# Fitting a minibinder to a HEPN domain protein

The starting design was a 74-residue minibinder that laid its second and third helices across a mostly helical face of its target, a HEPN domain-containing protein from Thermoplasmata. All structures and outcomes here were computed rather than measured, and real binding may differ.

Target sequence: MESDKTEDEKVQEYYNLSLVYLKSAEVSLERGLYEPALFNAIHALELALKSALLKRQPSSWKTHNVGGIFSKLFKSEVNDEDCRRINVILSKYNLPRYPSNYLPDATEIKRDIAFIKRIIYDIIPELIRS

Starting design: QSFLQRPVDRFASRLEEAARGGNEDEMFRLYASFTRAIFDAADDDDDDDDDDDDDELISAARELNEIWRAVLAQ

Predicted structure:
């Protein structure tokens, strides 16, 4: 059974990888490394959204527009405000290394990470449940 | 042999060098650059072997983050 993972195993692997990135964000935040914390949290969010996309529509998992596709597929399960905020966060932070003159302050980063944690811990598991 | 394993091995070597030098800015630069490289390589639009690309992405990203956290713990 070398490389033939089931779709559910792949869904769980993406979700588990999101938790790896979220843990890295938390460690970076505890050390006051706000830019790495933001970087890790954004990737955690993207990976968690990918796990939900893979569960619902496997053919869409290789998209760069994870937030947009997520909103379309899950509009009956996730309220509009959470979907909007997901897309704001993803569009705001999805750049390679930000110029140092535009990094959100620590309060904004912590608030966004708290929202990301709620999405990953409270919302996504219900969407990928077998 | 995974085509993403070579970048992960290079990341580990370069991150250790930056950590020995106490250069936290370089450490993050490396982490961000290699993470982007792995994700970009996995986004190839070929219709064949898509599952293989996912397996390689998941494995490489997980290992890269394990290396990152291990170095931060030192």
């Amino acid at each position: 059974m070398e490389s033939d993972k089931t779709e559910d195993e792949k869904v769980q692997e993406y979700y588990n990888l999101s938790l790896v990135y979220l843990k890295s964000a938390e460690v970076s935040l505890e050390r006051g490394l706000y830019e790495p914390a933001l970087f890790n949290a954004i990737h955690a969010l993207e990976l968690a959204l990918k796990s939900a996309l893979l569960k619902r529509q496997p053919s869409s998992w290789k998209t760069h527009n994870v937030g947009g596709i997520f909103s379309k597929l899950f509009k009956s399960e996730v309220n509009d405000e959470d979907c909007r905020r997901i897309n704001v966060i993803l569009s705001k932070y999805n750049l390679p290394r930000y110029p140092s003159n535009y990094l959100p302050d620590a309060t904004e980063i912590k608030r966004d990470i708290a929202f990301i944690k709620r999405i990953i811990y409270d919302i996504i598991p219900e969407l990928i449940r077998s | 042999q995974s085509f993403l394993q070579r970048p992960v091995d290079r990341f580990a070597s370069r991150l250790e060098e930056a950590a020995r030098g106490g250069n936290e800015d370089e450490m993050f630069r490396l982490y961000a650059s290699f993470t982007r490289a792995i994700f970009d390589a996995a986004d190839d639009d070929d219709d064949d072997d898509d599952d293989d690309d996912d397996d390689e992405l998941i494995s490489a990203a997980r290992e890269l983050n394990e290396i990152w956290r291990a170095v931060l713990a030192q």

On the binder's second helix, Phe28, Tyr31, Ala32 and Thr35 gathered around the target's Phe39. The third helix ran from an acidic stretch, which paired with target lysines, to Asn65, Arg69 and Leu72, which followed the target from Val20 to Arg31. Each new design made two swaps in the best sequence so far, called the parent sequence.

## Along the two binding helices

The first design was L4R/D43E. The binder's Leu4 lay in a loop with no lasting hold on the target, while Asp43 only grazed target His64. With these swaps, recognition of the target was predicted to improve greatly. Arg4 also made no stable contact, but Glu43 rested against target Lys62, and binder Asn65 lost its hydrogen bond to target Tyr21. Glutamate's extra reach may suit the nearby lysine, although that alone hardly explains so large a gain. Both swaps were carried forward.

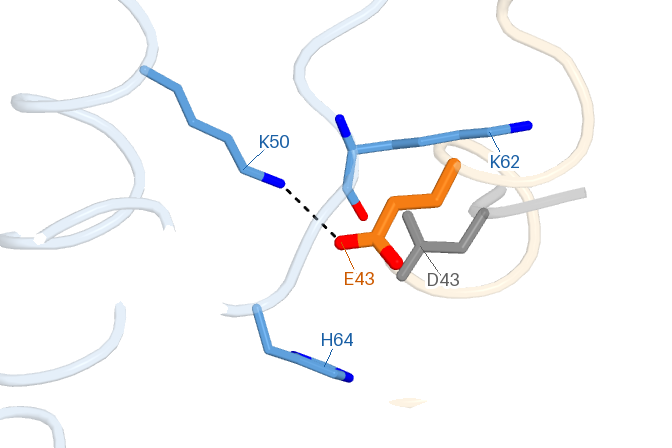
D43E, with the old side chain in gray, the new one in orange, and target Lys50, Lys62 and His64 in blue. Throughout, dashed lines are the polar contacts of just the one model drawn; only those that persist from model to model count as bonds in the text.

F28V/N65M changed both helices. The binder's Phe28 had nestled against target Glu35, Pro36 and Phe39, while Asn65 touched target Val20 and Tyr21 and hydrogen-bonded to Ser24. The variant was predicted to perform far worse than the parent sequence. It could not be placed reliably on the target. Valine offers less surface than a phenyl ring and methionine lacks asparagine's amide, so either loss could have mattered.

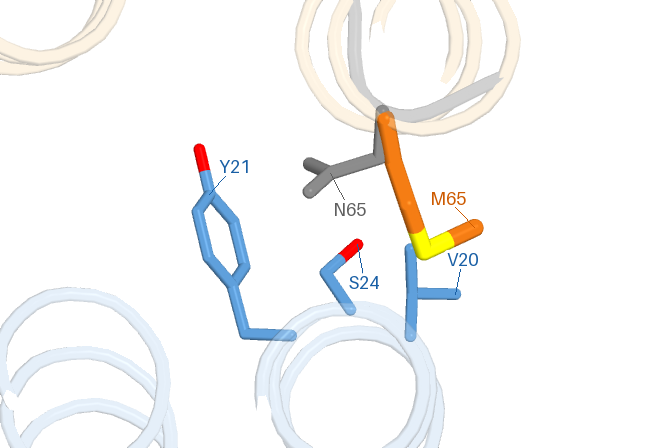
N65M laid onto the parent's pose, with target Val20, Tyr21 and Ser24.

E43D/L72Y shortened the acid beside target Lys62 and replaced the binder's Leu72, which lay against target Val27, Ser28 and Leu33, its backbone hydrogen-bonded to Arg31. Of the two sequences, the parent was by far the better predicted binder. The variant's position was uncertain. Tyrosine may have been too bulky for the leucine's place, and restoring aspartate may have undone some of the earlier gain.

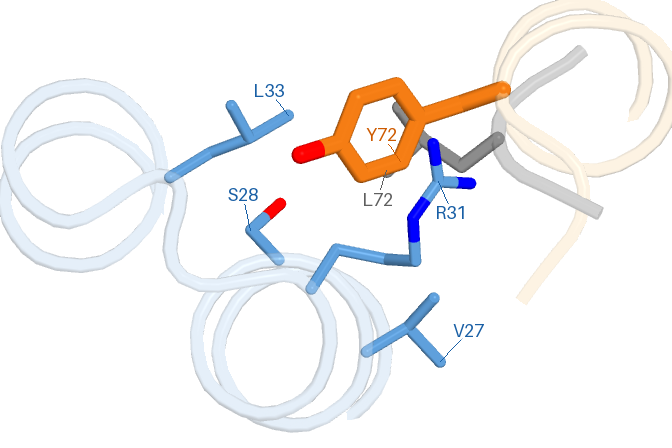
L72Y laid onto the parent's pose, among target Val27, Ser28, Arg31 and Leu33.

E24Y/E43D paired the same shortening with a swap at the binder's Glu24, which touched target Leu33. Modeling suggested a large loss of affinity. No dependable arrangement emerged, so there was no sign that tyrosine could use the nonpolar neighbor. The recurring E43D was a suspect, though it was never tested alone.

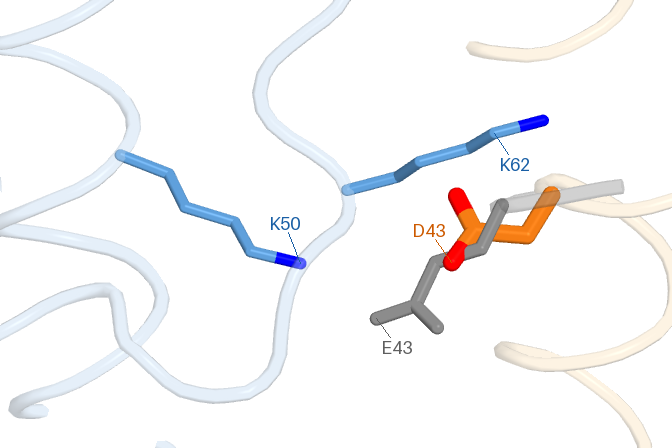
E43D superimposed on the parent's pose, near target Lys50 and Lys62.

D44Q/R62Q neutralized two binder residues: Asp44, which brushed target Lys62, and Arg62, which leaned on target Val20. Recognition was expected to deteriorate sharply. Neither glutamine held a contact, although binder Glu24 gained a salt bridge to target Arg31. Arginine's long stem may have provided useful cover for the valine, but the contacts only partly explain the drop.

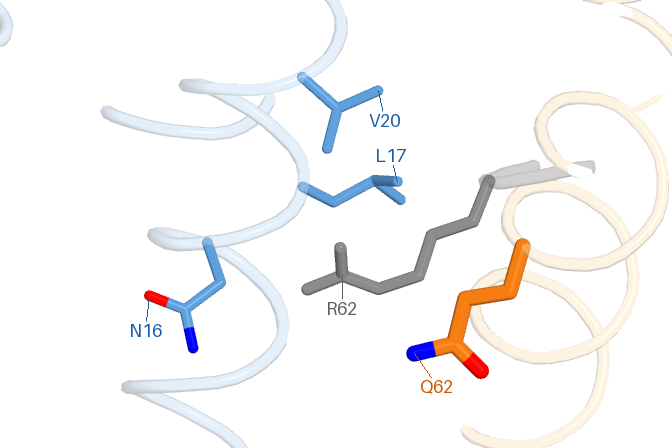
R62Q with target Asn16, Leu17 and Val20.

## Around the target's Phe39 and Ser24

T35P/E43D again shortened the acid near target Lys62, and also replaced the binder's Thr35, which sat among target Tyr21, Phe39 and His43. This design fared far worse than the parent sequence in the prediction, and had no trustworthy placement. Proline cannot donate a backbone hydrogen bond, so it may have distorted the helix in the middle of the interface.

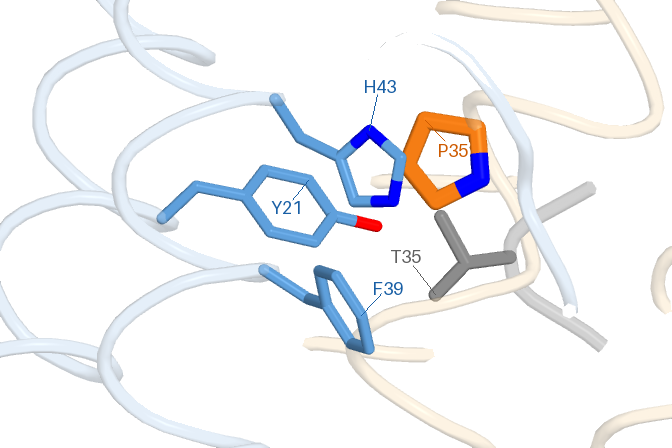
T35P with target Tyr21, Phe39 and His43.

T35M/R69Q changed that same threonine along with the binder's Arg69, which lay along target Lys23, Ser24 and Val27 and hydrogen-bonded to Ser24 and the Val20 backbone. The prediction favored the parent sequence by a wide margin. Met35 kept threonine's neighbors, but Gln69 touched only target Ser24. The backbone of binder Ala61 gained a hydrogen bond to target Tyr21, while Arg62 and Leu72 lost touch with target Val20 and Leu33, respectively. Together the swaps may have shifted the third helix.

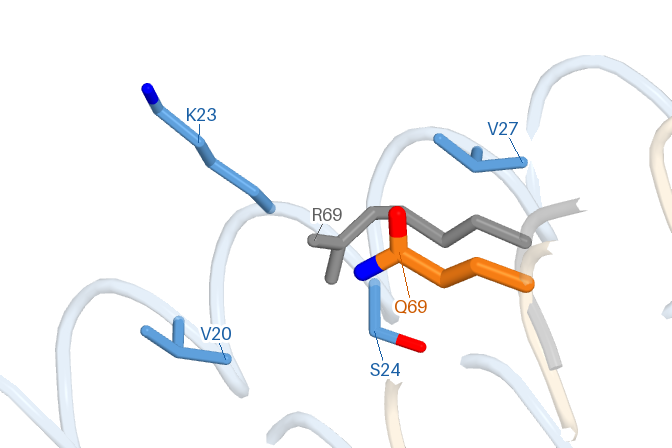
R69Q with target Val20, Lys23, Ser24 and Val27.

F28M/D51E replaced the ring facing target Glu35, Pro36 and Phe39, and lengthened the binder's Asp51, which had no persistent partner in this parent. Modeled affinity fell steeply. Met28 kept the ring's contacts and reached target Tyr98 and Pro99, binder Tyr31 picked up target Tyr21, and Glu51 stayed free. However, binder Asp25 came close to the target's similarly charged Glu35. That repulsion, or trading a rigid ring for a flexible chain, may have outweighed the added contacts.

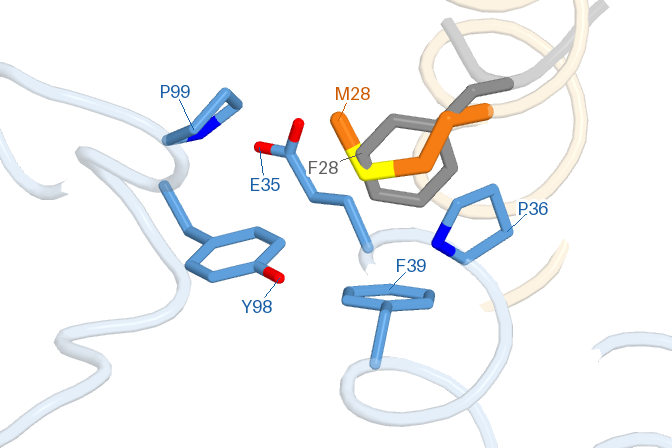
F28M with target Glu35, Pro36, Phe39, Tyr98 and Pro99.

A32P/R69K altered the binder's Ala32, which touched target Phe39, and the arginine bonded to target Val20 and Ser24. Recognition was predicted to become much poorer, and the binder's location was left unresolved. Lysine preserved the positive charge, but that was not enough alongside a proline that may have disrupted the second helix.

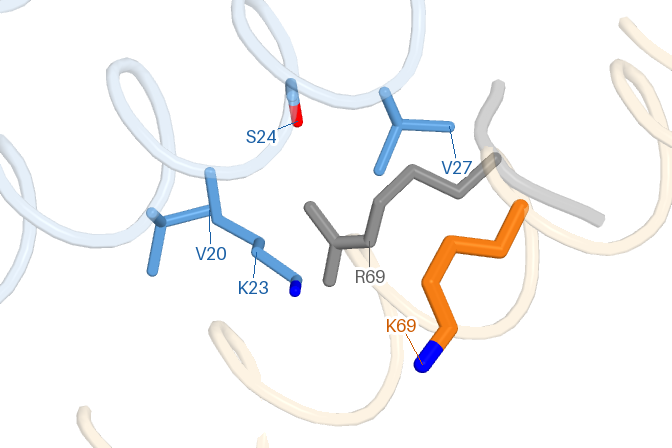
R69K with target Val20, Lys23, Ser24 and Val27.

## Near the target's His43 and Tyr14

In F39E/D54H, the binder's own Phe39 had rested on target Tyr21, His43 and Leu47, and Asp54 had formed a salt bridge with target Lys10. The variant was predicted to outperform the parent sequence. Glu39 hydrogen-bonded to target His43, while His54 hydrogen-bonded to target Glu13 and lay against Tyr14. Histidine offers both a polar group and a flat ring, which plausibly suits an acid next to a tyrosine. Either swap could have supplied the gain, and both entered the parent sequence.

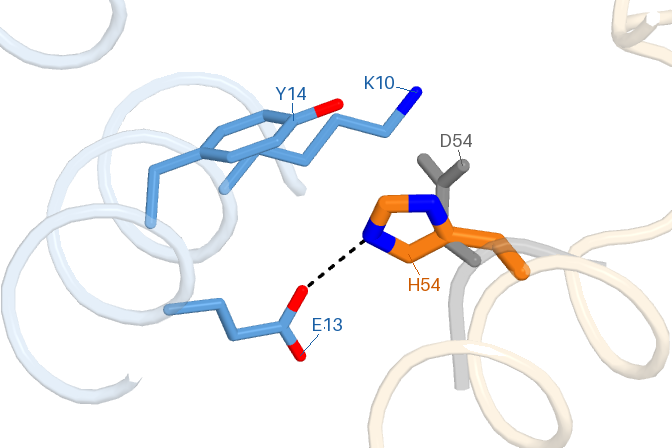
D54H with target Lys10, Glu13 and Tyr14.

## The surface around the target's Pro36

F28L/W68L exchanged two binder aromatics for leucine. Phe28 and Trp68 both touched target Pro36, and Trp68 also hydrogen-bonded to target Ser28. Of the two sequences, the parent was expected to bind much better. The variant had no well-defined position. Aromatic faces often sit well against proline, so leucine's nonpolar character may have been an inadequate substitute, and it could not keep the hydrogen bond.

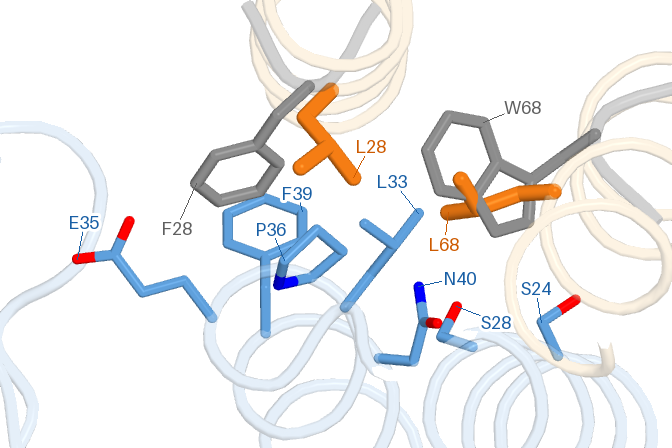
F28L/W68L laid onto the parent's pose, with target residues including Ser28, Glu35, Pro36 and Phe39.

F28Y/V71G added a hydroxyl to the ring beside target Pro36 and removed the side chain of binder Val71, which only skimmed target Arg31. Modeling pointed to a heavy loss of affinity and gave no reliable complex. The hydroxyl might have been hard to accommodate, but glycine could equally have loosened the third helix.

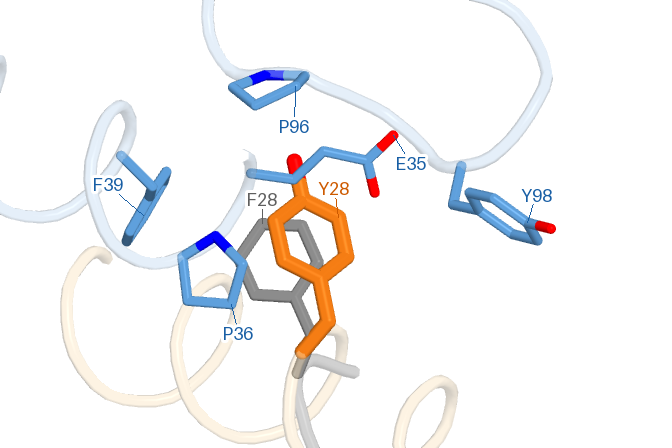
F28Y with target Glu35, Pro36, Phe39, Pro96 and Tyr98.

F28W/R69T enlarged the same ring and shortened the binder arginine that spanned target Val20 to Val27. Predicted recognition deteriorated greatly. Trp28 retained phenylalanine's contacts and added target Pro99. Thr69 touched target Ser24 and Val27 without arginine's hydrogen bonds. The larger ring may have fitted less well, or those bonds may have been lost with too little in return.

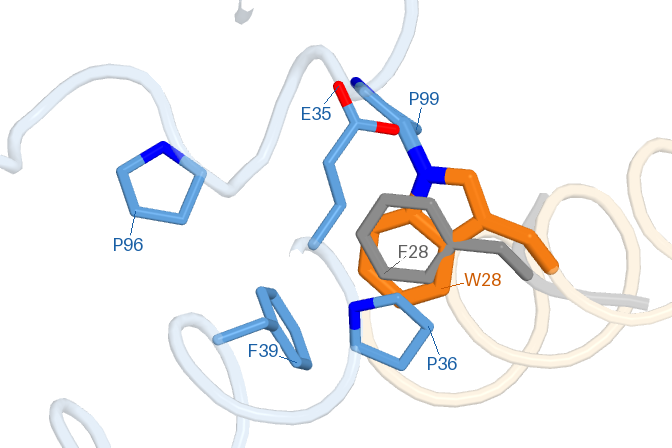
F28W with target Glu35, Pro36, Phe39, Pro96 and Pro99.

## The binder's C-terminal end and the target's Val27

E39Q/L72S changed the binder glutamate bonded to target His43 and the leucine surrounded by target Val27, Ser28, Arg31 and Leu33. The design was computed to perform far below the parent sequence, and where it would sit was unclear. Glutamine can still form hydrogen bonds, so small, polar serine on a partly nonpolar patch seems the likelier problem, though the swaps were not separated.

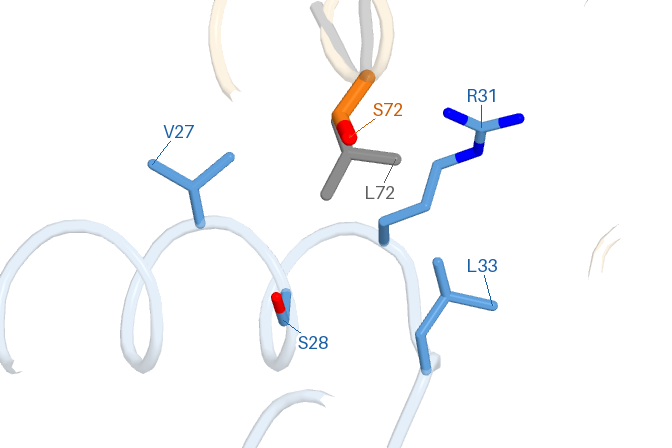
L72S superimposed on the parent's pose, with target Val27, Ser28, Arg31 and Leu33.

N65V/R69F put nonpolar residues in place of the binder's Asn65 and Arg69, both hydrogen-bonded to target Ser24. The parent sequence was the stronger predicted binder by far. Val65 touched only target Val20, Phe69 met target Lys23 and Val27, and binder Leu72 no longer packed against target Arg31 and Leu33. Depriving the serine of both partners probably contributed, as may the looser helix end.

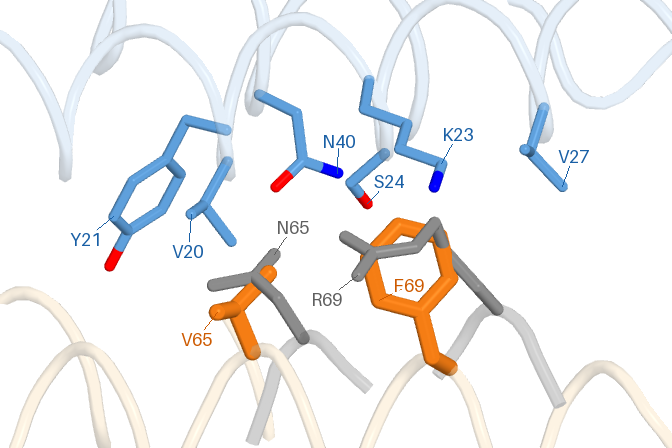
N65V/R69F with target residues including Val20, Tyr21, Lys23, Ser24 and Val27.

R69V/A73R removed the arginine bonded to target Val20 and Ser24 and introduced one a helical turn later, where binder Ala73 had made no regular contact. Modeling suggested that the binder gained affinity. Val69 and Arg73 both rested on target Val27, and Arg73 formed a salt bridge with target Glu30 despite the nearby positive Lys23. Binder Trp68 gained contact with target Ser24, while Glu39 lost its hydrogen bond to target His43. Arg69 was therefore replaceable, perhaps because the salt bridge compensated while Asn65 still satisfied the serine. Both swaps were kept.

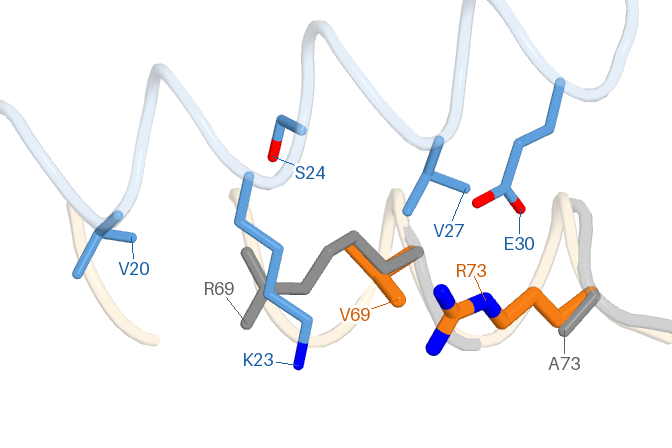
R69V/A73R with target Val20, Lys23, Ser24, Val27 and Glu30.

## Between the target's Phe39 and its Arg97 loop

F28W/L57W placed tryptophans at the binder's Phe28, still against target Glu35, Pro36 and Phe39, and at Leu57, which had no consistent partner. Recognition was expected to decline. Trp57 reached target Tyr14 and Leu17, but Trp28 lacked the contact with target Glu35. Binder Glu39 regained its bond to target His43, while Asp51 lost one to the backbone of target Lys5. The added bulk may have traded existing contacts for less useful ones.

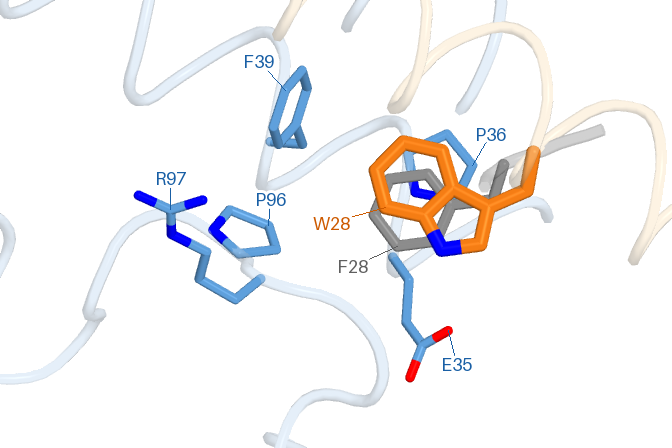
F28W in the F28W/L57W design, with target Glu35, Pro36, Phe39, Pro96 and Arg97.

F28W/R36E combined the same ring enlargement with a charge reversal at the binder's Arg36, which lightly touched target Tyr93. The variant was predicted to do worse than the parent sequence. Binder Glu36 and Glu39 both formed salt bridges with target Arg97, and Glu24 formed one with target Arg31. Glu39 also bonded to target His43 and escaped target Glu46. Yet Trp28 again missed target Glu35, and binder Ala32 lost contact with target Phe39. Better charge pairing apparently could not repay poorer central packing.

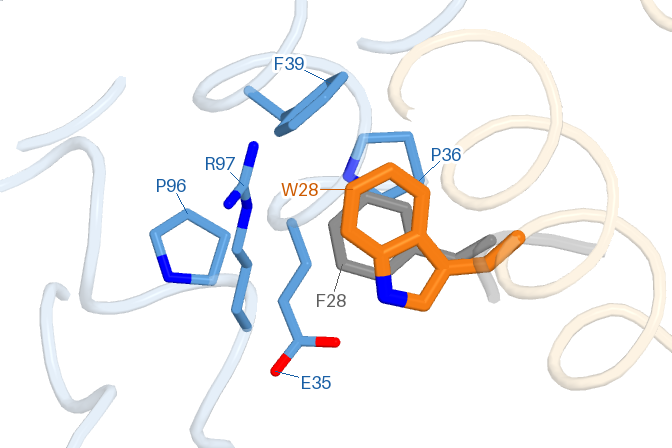
F28W in the F28W/R36E design, with target Glu35, Pro36, Phe39, Pro96 and Arg97.

## What this target wants from a binder

The best design carried L4R/F39E/D43E/D54H/R69V/A73R. It was predicted to bind far better than the starting design, and its interface was modeled with confidence.

Final design: QSFRQRPVDRFASRLEEAARGGNEDEMFRLYASFTRAIEDAAEDDDDDDDDDDHDELISAARELNEIWVAVLRQ

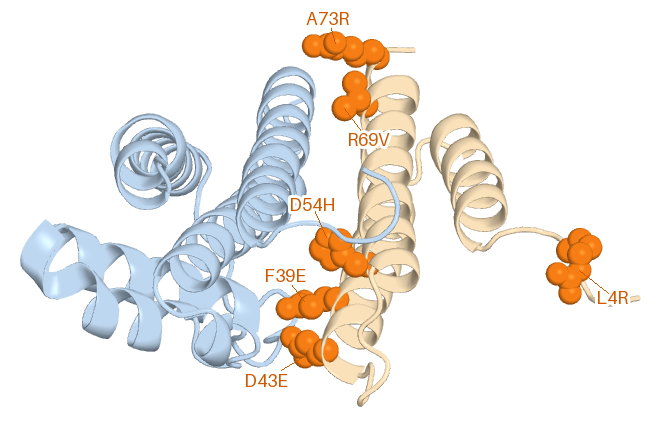
The final complex, with the target in pale blue, the binder in pale orange, and side chains that differ from the start as orange spheres.

The predictions favored close packing around the target's Pro36 and Phe39, supplied by binder Phe28, Tyr31, Ala32, Thr35 and Trp68, with Tyr31 also hydrogen-bonding to target Asn40. Every design that replaced Phe28 lost ground, whether the newcomer was smaller, larger or more flexible, although each carried a second swap.

Along the third helix, they favored the amide of Asn65 facing target Ser24, Trp68 bonding to target Ser28, and nonpolar Val69 and Leu72 over target Val27, together with Arg73 reaching target Glu30. Elsewhere, polar residues did well: His54 by target Glu13 and Tyr14, Glu39 by target His43 and Tyr93, and Asp51 and Asp55 by target Lys10 and Lys5. Glutamate was the safer acid at binder position 43, though it held no steady contact in the final model.

The predictions argued against proline or glycine within the binding helices, against tyrosine or serine in place of Leu72, and against leaving target Ser24 without a hydrogen-bond partner. Because swaps came in pairs, these preferences remain inferences. Extra contacts and salt bridges were no guarantee of better predicted binding, and every design that advanced kept the binder residues around the target's Phe39 unchanged.